Mutating a minibinder against MoaC

The target is cyclic pyranopterin monophosphate synthase MoaC, from a Euryarchaeota archaeon.

Target sequence: MDVAGSEDLAEQTSIGIVDIGDKSDADRRAIAVGCLQITKDGMEHVLLGTVAKGDVFEAAKIAGLLAVKATPMTLPHCHPIPIDAAQIEWSIDQVRCVIECSVSVRTRGRTGAEMDALNGLSAALLCIWDMVKPYEKNEHGQYPSTKILDMRIADKQKISSSGD

Starting binder sequence: GSAAARLRRRWGRMKIRIIISDKELAKRAAEYLKRTIRRLAGTDDEDFDYNNEDFSLKFYVENADGDDDDDDDDDDNKYYIDLSVF

Here is the predicted structure of the unmutated complex.
């Protein structure tokens, strides 16, 4: 049996996914932010808890947390990471009719959590859109003013190495 | 709460900040959030303490400027509602 061939074969099978085998563990955090712009009618329903499908922020939190954990299944080049903590924060500005979401993910591992945070953020905002869409549609079934804006990585940190 | 309960909540922790310029809408939104907290806590007690080891609920007002003519200037205020579920 060729031992050298086994090691070479493992390297040869890493197609399109970066080899992170040499990286050390570190505590890592990432924060993604973005916002959903909605109508005045949609905002009133959100603020008063009258969205027909249920509590918007609880549903969107669950959707976001599930998506954080499902990131490598959605983004095929992302390595799976252990999720040590995830937190979702909301800022709702009634005057501008904007719902801002911030998703923070912490991991201890070899790669960062920024794509996991972004994926959770996008799912959370999409969940809200789906729940408020009856209030967003015009008479032709279109969404003339509803949009997701400014999705970005607000912070990405490698805090410490393993054993440090 | 215990340290174990707080660790379990790390996966489900949620913070909400709401900014509203309409005083009556702010009052109604606050009542919705209070009912939501009571439902999550399993109580109907309207004297429930919304600031405990499981929840934090705070309200405050930011005035846009000083006193122009008094009561009618409430429309220039911003009303903040901060909810945390631990």
């Amino acid at each position: 049996m060729d031992v050298a061939g086994s090691e070479d074969l493992a390297e040869q099978t890493s197609i399109g996914i970066v080899d992170i085998g040499d990286k050390s563990d570190a505590d890592r955090r990432a924060i993604a932010v973005g916002c959903l712009q909605i109508t005045k009618d949609g905002m009133e329903h959100v603020l008063l808890g009258t969205v027909a499908k249920g509590d918007v922020f609880e549903a969107a939190k669950i959707a976001g947390l599930l998506a954080v954990k499902a990131t490598p299944m959605t983004l095929p080049h992302c390595h799976p990471i252990p999720i040590d903590a995830a937190q979702i924060e909301w800022s709702i500005d009634q005057v501008r009719c904007v719902i801002e979401c911030s998703v923070s993910v912490r991991t201890r591992g070899r790669t960062g959590a920024e794509m996991d945070a972004l994926n959770g953020l996008s799912a959370a905002l999409l969940c809200i859109w789906d729940m408020v869409k009856p209030y967003e549609k015009n008479e032709h079934g279109q969404y003339p003013s509803t949009k997701i804006l400014d999705m970005r990585i607000a912070d990405k940190q490698k805090i410490s190495s393993s054993g440090d | 709460g215990s340290a174990a309960a707080r660790l379990r909540r790390r996966w489900g922790r949620m913070k909400i900040r709401i900014i509203i310029s309409d005083k009556e809408l702010a009052k109604r939104a606050a009542e919705y959030l209070k009912r939501t907290i009571r439902r999550l806590a399993g109580t109907d007690d309207e004297d429930f303490d919304y600031n405990n080891e499981d929840f934090s609920l705070k309200f405050y007002v930011e005035n846009a400027d000083g006193d122009d003519d008094d009561d009618d200037d409430d429309d220039d205020n911003k009303y903040y509602i901060d909810l945390s579920v631990f």

Nothing here is measured: every structure and every outcome is a computed prediction.

1. Q: The starting binder is our reference, the design to beat. Its Ile20, on the first strand, rests against target Leu47 and Gln94. Which way does predicted affinity move with Ile20Gln? A: Sharply downward, and the variant cannot be placed reliably on the target. A flexible, polar amide is probably a poor substitute for a compact, branched side chain beside a leucine.

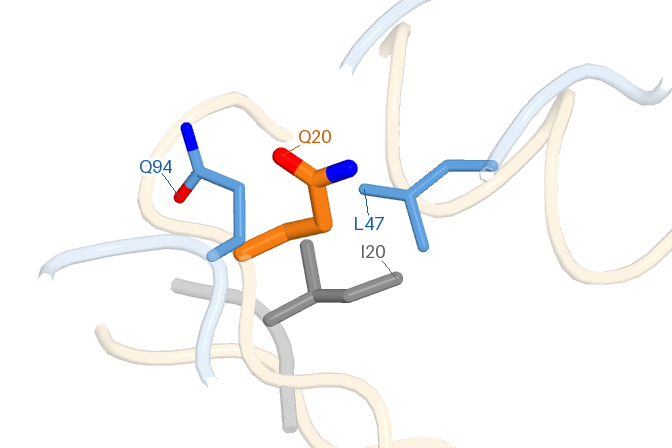
Ile20Gln beside target Leu47 and Gln94, with the old side chain gray, the new one orange and target residues blue. Each close-up shows one of several predicted models, with close polar atoms joined by dashes; the text counts only contacts that most of the models share.

2. Q: On the same strand, Lys15 lies against target Glu89 and pairs backbones with target Trp90, while Ile16 touches target Phe57 and Trp90. Would you estimate that Lys15His with Ile16His improves, impairs or maintains binding? A: It is predicted to impair it, leaving no dependable binding geometry. Losing a positive charge near glutamate could hurt, as could putting a polar ring against two aromatics, but the effects cannot be separated.

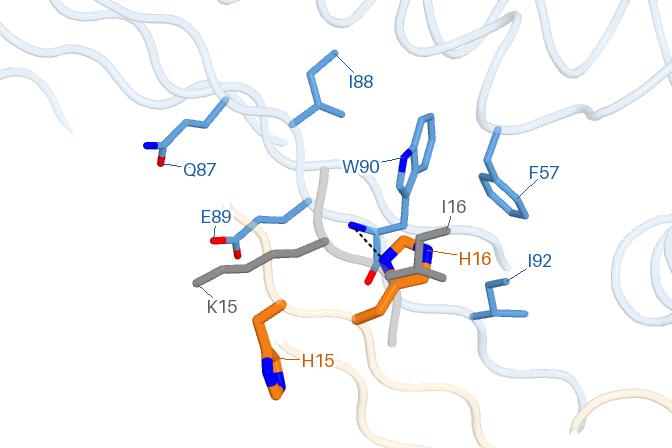
Lys15His and Ile16His with target Phe57, Gln87, Ile88, Glu89, Trp90 and Ile92.

3. Q: Arg13, in the loop before that strand, only grazes target Lys61 and Gln87. Would I regret ordering Arg13Pro? A: No, predicted binding improves, and this variant becomes the reference. Pro13 merely brushes target Lys61, so contacts do not explain the gain. Proline may stiffen the approach to the strand, or it may help to remove a positive charge near that lysine.

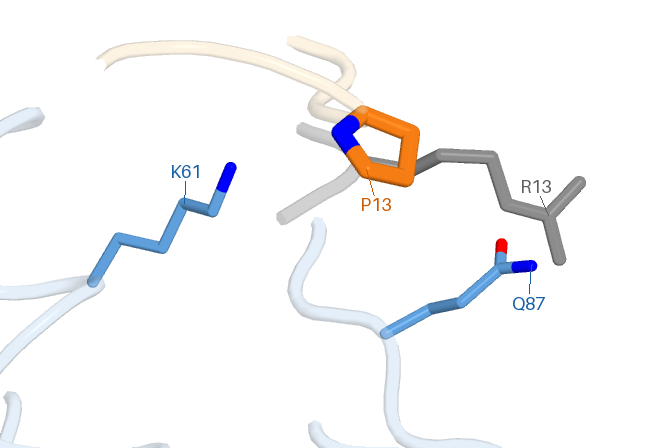
Arg13Pro near target Lys61 and Gln87.

4. Q: In the binder's first helix, Arg10 forms a salt bridge with target Glu58, and Trp11 leans on Glu58 and makes a backbone hydrogen bond to target Lys61. Lys15 meets target Glu89 and Trp90. My budget covers only improvements, so does Arg10Tyr with Trp11His and Lys15Trp qualify? A: It does not; predicted binding falls. Tyr10 has no lasting contact and His11 just skims target Leu65, while Trp15 retains the lysine's contacts. Binder Arg39 gains a salt bridge to target Asp55, but this apparently cannot offset the first helix losing its hold.

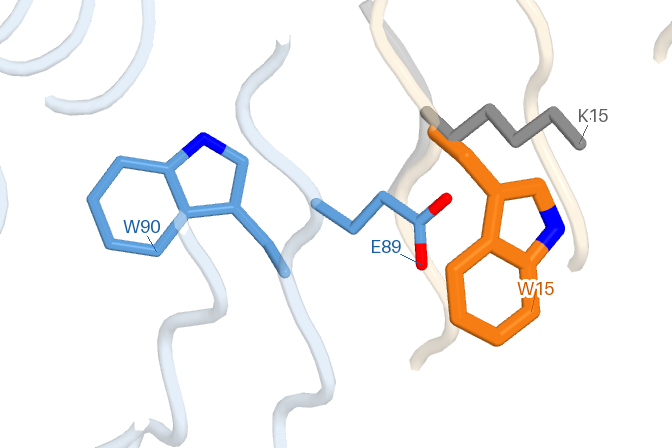
Lys15Trp beside target Glu89 and Trp90.

5. Q: Arg10 pairs with target Glu58, loop residue Gly12 lightly touches target Lys61, and Ile18 on the strand sits against target Leu47 and Ile92. Where do Arg10Tyr, Gly12Glu and Ile18Val together take predicted affinity? A: Downward. Val18 keeps both partners, but Tyr10 only grazes target Gln87 and Glu12 makes no persistent contact. Binder Trp11 loses its bond to target Lys61 and binder Met14 leaves target Trp90, although the Arg39 salt bridge appears again. The region before the strand seems disturbed, with no single mutation clearly responsible.

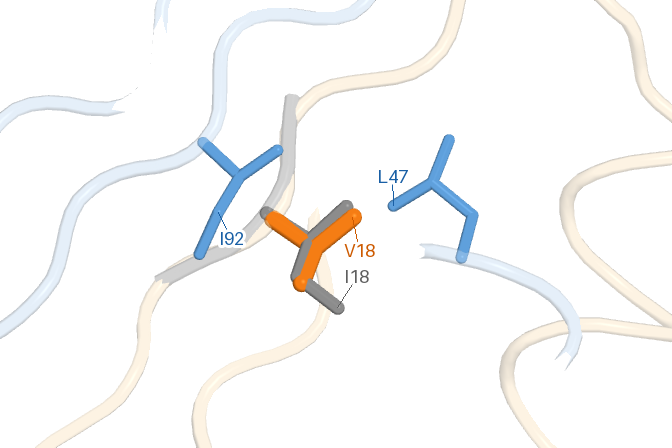
Ile18Val beside target Leu47 and Ile92.

6. Q: Leu25, in the second helix, nestles against target Leu47, Leu48 and Gln94, while Lys15 meets target Glu89 and Trp90. Should we expect Lys15Gln with Leu25Pro to strengthen, weaken or preserve binding? A: The prediction is a severe weakening, with no trustworthy placement. Proline is the natural suspect, since it disrupts helices and offers less nonpolar surface than leucine, though Lys15Gln may contribute.

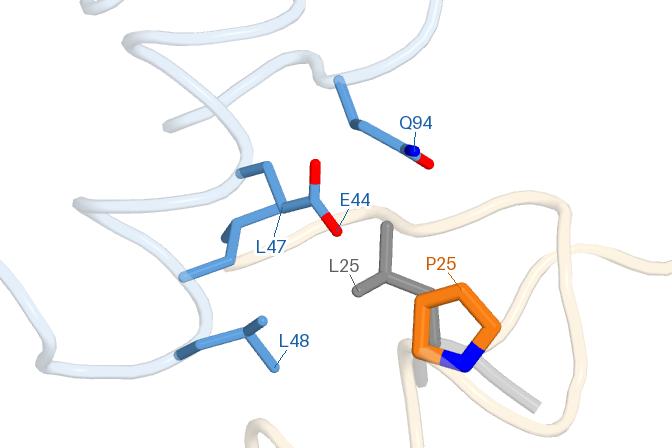
Leu25Pro near target Glu44, Leu47, Leu48 and Gln94.

7. Q: On the strand, Met14 touches target Lys61 and Trp90, and Arg17 makes backbone hydrogen bonds with target Trp90 and Ile92. Tyr32, in the second helix, covers target Leu48 and Gly49 and hydrogen-bonds to target Asp55. Would I regret ordering Met14Gln with Arg17Lys and Tyr32His? A: Not really; predicted binding is about unchanged, and the reference stays. Lys17 preserves the backbone pairing. Gln14 loses target Trp90 and His32 loses target Asp55, but their other contacts remain, which suggests that neither lost interaction is essential.

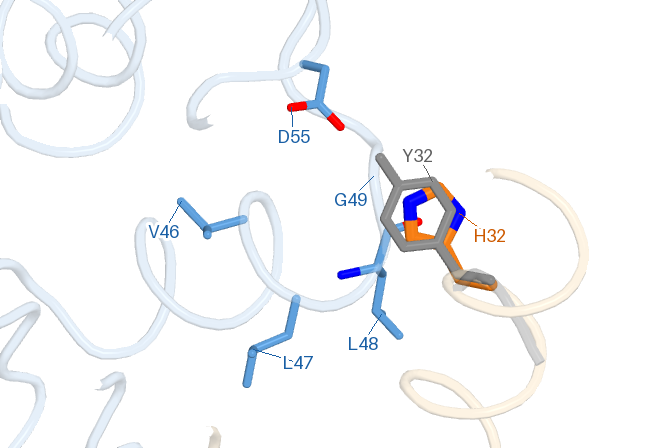
Tyr32His with target Val46, Leu47, Leu48, Gly49 and Asp55.

8. Q: Return to Ile20, against target Leu47 and Gln94. If I pay only for gains, does Ile20Thr make the cut? A: No; predicted binding is essentially flat, so we keep isoleucine. Thr20 gives up target Leu47 but still touches Gln94 and now hydrogen-bonds to it, while binder Ser21 loses its own bonds to that glutamine. Unlike glutamine, threonine shares isoleucine's branching at the beta carbon, which suits strands and may matter more here than polarity.

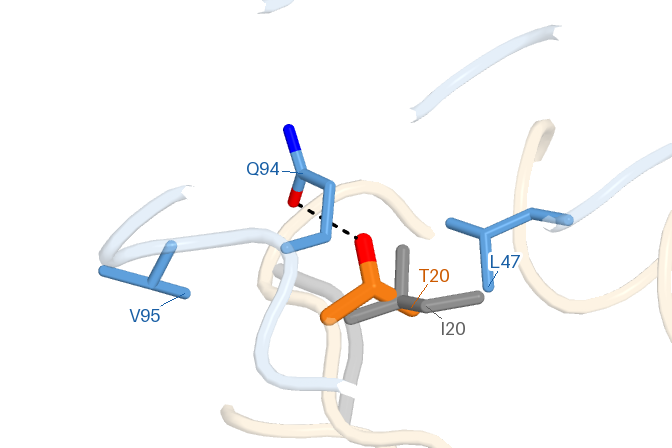
Ile20Thr near target Leu47, Gln94 and Val95.

9. Q: Pro13 brushes target Lys61, Ile16 contacts target Phe57 and Trp90, and Ile20 contacts target Leu47 and Gln94. In which direction do Pro13Ala, Ile16Gly and Ile20Leu move computed affinity? A: Far downward, and the complex is no longer convincingly modelled. Each mutation is a plausible cause: alanine undoes the helpful proline, glycine removes a nonpolar side chain and loosens the strand, and leucine lacks beta branching.

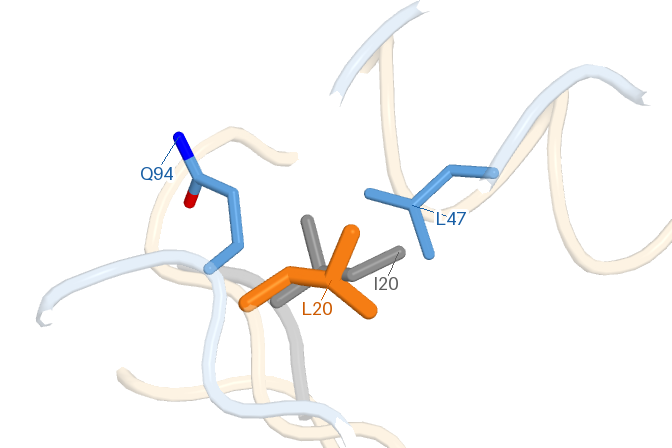
Ile20Leu beside target Leu47 and Gln94.

10. Q: Arg17 bonds to target Trp90 and Ile92 through its backbone. Estimate whether Arg17Val helps, harms or maintains binding. A: It is predicted to do great harm, and the binding geometry becomes uncertain. The contacts do not explain this, since valine can make the same backbone bonds and usually favors strands. Given that lysine was tolerated, this position may need a long, positively charged side chain.

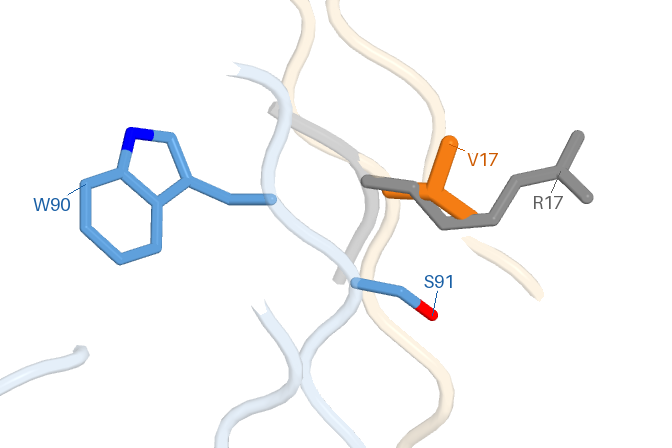
Arg17Val near target Trp90 and Ser91.

11. Q: Arg17 pairs with target Trp90 and Ile92, Ser21 just past the strand hydrogen-bonds to target Gln94, and Arg28 in the second helix lies on target Leu48. Is Arg17Trp with Ser21Phe and Arg28Tyr an order I would regret? A: Probably; predicted binding is much worse, with no credible arrangement on the target. Three aromatic rings may crowd the interface, two positive charges disappear, and phenylalanine lacks serine's hydroxyl. We cannot tell which matters most.

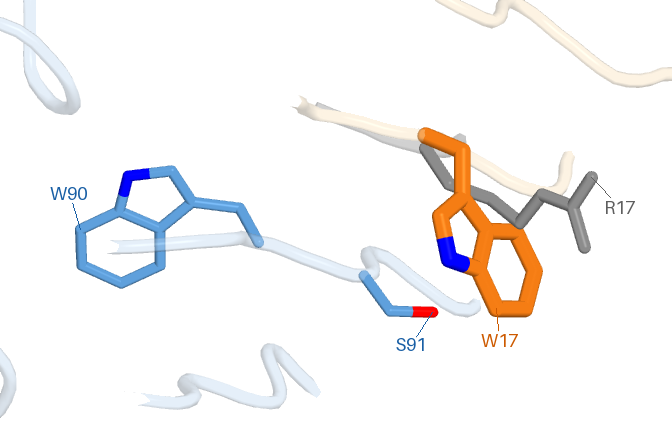
Arg17Trp near target Trp90 and Ser91, with the variant overlaid on the reference's pose.

12. Q: Met14 touches target Lys61 and Trp90, Ile16 touches target Phe57 and Trp90, and Arg28 touches target Leu48. Does Met14Phe with Ile16Val and Arg28Phe earn a place in a budget reserved for improvements? A: It does not; predicted binding drops steeply, and the binder's position is unresolved. Rigid rings may fit poorly where flexible chains lay, and valine may fall short of the target's aromatics. Neither idea is tested alone.

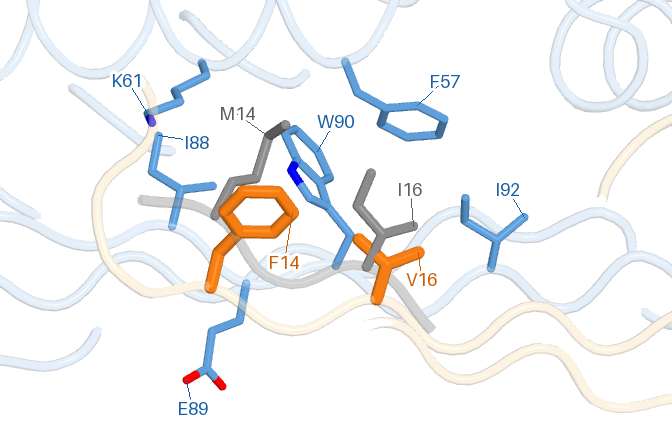
Met14Phe and Ile16Val with target Phe57, Lys61, Ile88, Glu89, Trp90 and Ile92.

13. Q: Lys15 adjoins target Glu89 and pairs backbones with target Trp90, while Arg17 pairs with both Trp90 and Ile92. What happens to predicted affinity with Lys15Ile and Arg17Pro? A: It plunges, and no reliable complex emerges. Proline has no backbone amide hydrogen to donate, so it likely breaks the pairing between binder and target strands. The share due to Lys15Ile is unknown.

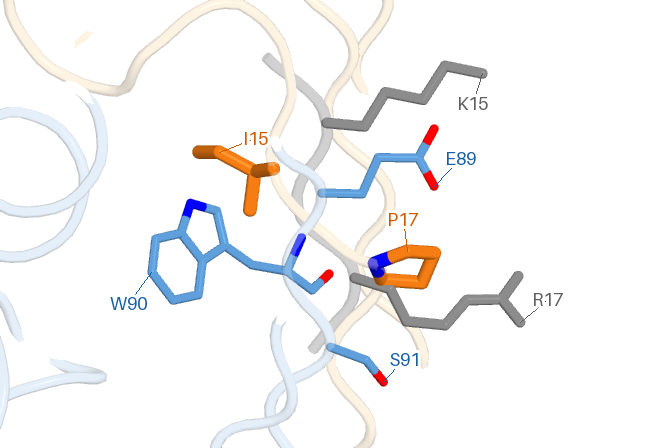
Lys15Ile and Arg17Pro near target Glu89, Trp90 and Ser91, superimposed on the reference's pose.

14. Q: Leu25 sits against target Leu47, Leu48 and Gln94. Is Leu25Asn likely to improve, impair or maintain binding? A: It is predicted to impair it greatly, leaving the placement in doubt. This time position 25 changes alone. Asparagine is polar and a weak helix former, so, as with proline, we may be losing both cover for the target's leucines and stability in the binder's helix.

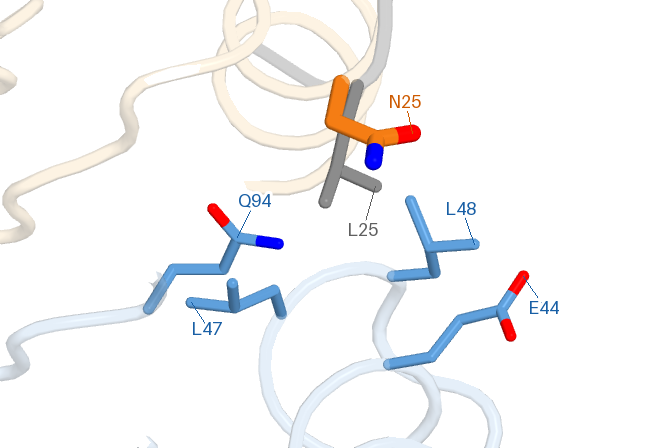
Leu25Asn near target Glu44, Leu47, Leu48 and Gln94.

15. Q: Arg17 pairs with target Trp90 and Ile92, and Tyr32 contacts target Leu48, Gly49 and Asp55. Ile37, also in the second helix, has no regular target partner. Would I be sorry to order Arg17Lys with Tyr32Asn and Ile37Val? A: No, predicted binding improves, and all three enter the reference. Lys17 keeps the pairing and Val37 stays clear of the target. Asn32 still touches target Leu48 and trades the Asp55 bond for one to the backbone of target Leu47. A short amide suits such a bond, which may explain the gain, though the mutations are not separated.

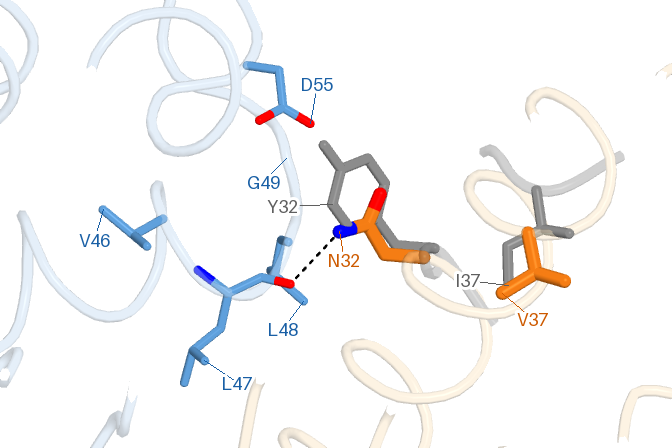
Tyr32Asn and Ile37Val, with target Val46, Leu47, Leu48, Gly49 and Asp55.

16. Q: The reference now has Lys17, bonded through its backbone to target Trp90 and Ile92. With money only for improvements, should I buy Lys17Ile? A: No; predicted binding falls a long way, and the variant finds no well-defined position. This echoes valine. Backbone contacts again offer no explanation, but losing a long, charged side chain, or adding beta branching, seems costly here.

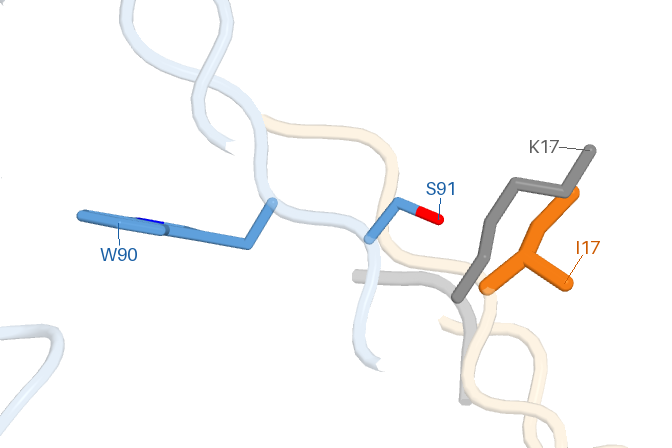
Lys17Ile near target Trp90 and Ser91, with the variant laid over the reference's pose.

17. Q: Neither Leu33, in the second helix, nor Ser84, on the third strand, makes sustained contact with the target. Which way does predicted affinity go with Leu33Phe and Ser84Glu? A: Upward, and both are carried forward. Phe33 reaches target Phe57, while Glu84 remains out of contact. The larger ring plausibly extends the nonpolar interface, although an indirect contribution from Glu84 cannot be excluded.

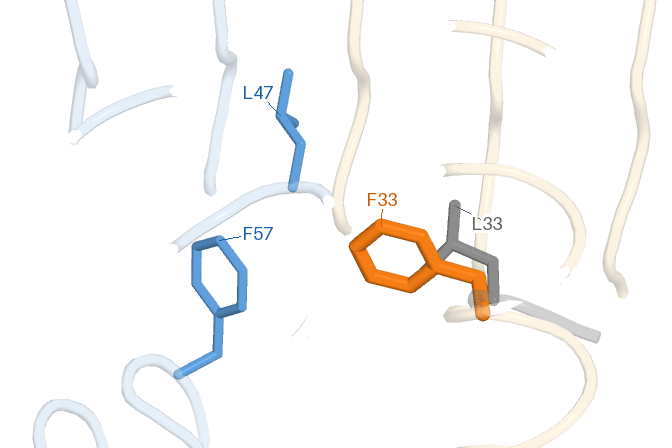
Leu33Phe beside target Leu47 and Phe57.

This variant is the best overall. It carries Arg13Pro, Arg17Lys, Tyr32Asn, Leu33Phe, Ile37Val and Ser84Glu, and is predicted to bind far better than the start, through a confidently modelled interface.

Final binder sequence: GSAAARLRRRWGPMKIKIIISDKELAKRAAENFKRTVRRLAGTDDEDFDYNNEDFSLKFYVENADGDDDDDDDDDDNKYYIDLEVF

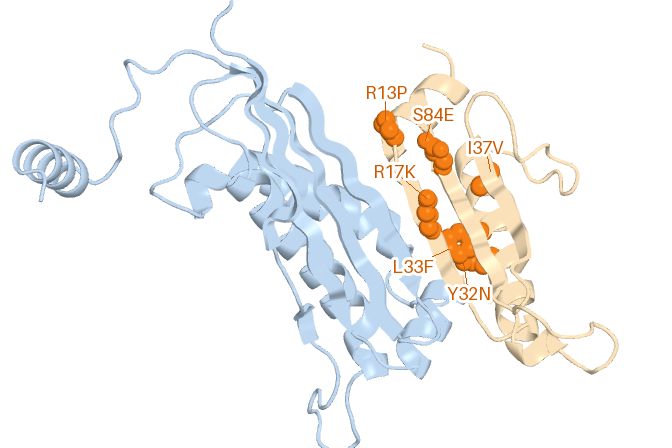
The whole final complex, with the target pale blue, the binder pale orange and side chains that differ from the start as orange spheres.

So what does this target want? The predictions favor a binder strand that pairs, through positions 15, 17 and 19, with the backbone of target Trp90, Ile92 and Gln94. Binder Ile16 and Ile18 supply nonpolar contact with target Phe57, Trp90, Leu47 and Ile92. Position 17 appears to need arginine or lysine, and position 20 a beta-branched residue, isoleucine or threonine.

On the second helix, they favor Leu25 against the target's leucines and, with less certain individual credit, Asn32 at the backbone of target Leu47 and Phe33 against target Phe57. Around this core, the best design has proline at 13, binder Trp11 and Gly12 bonded to target Lys61, Ser21 bonded to target Gln94, and Arg39 bridging to target Asp55 and Glu58.

The clearest things to avoid, according to the predictions, are valine or isoleucine at 17, glutamine at 20 and asparagine at 25. Combinations that replace Ile16, put aromatics at 10 or 28, or insert proline into the pairing strand or second helix also fare poorly.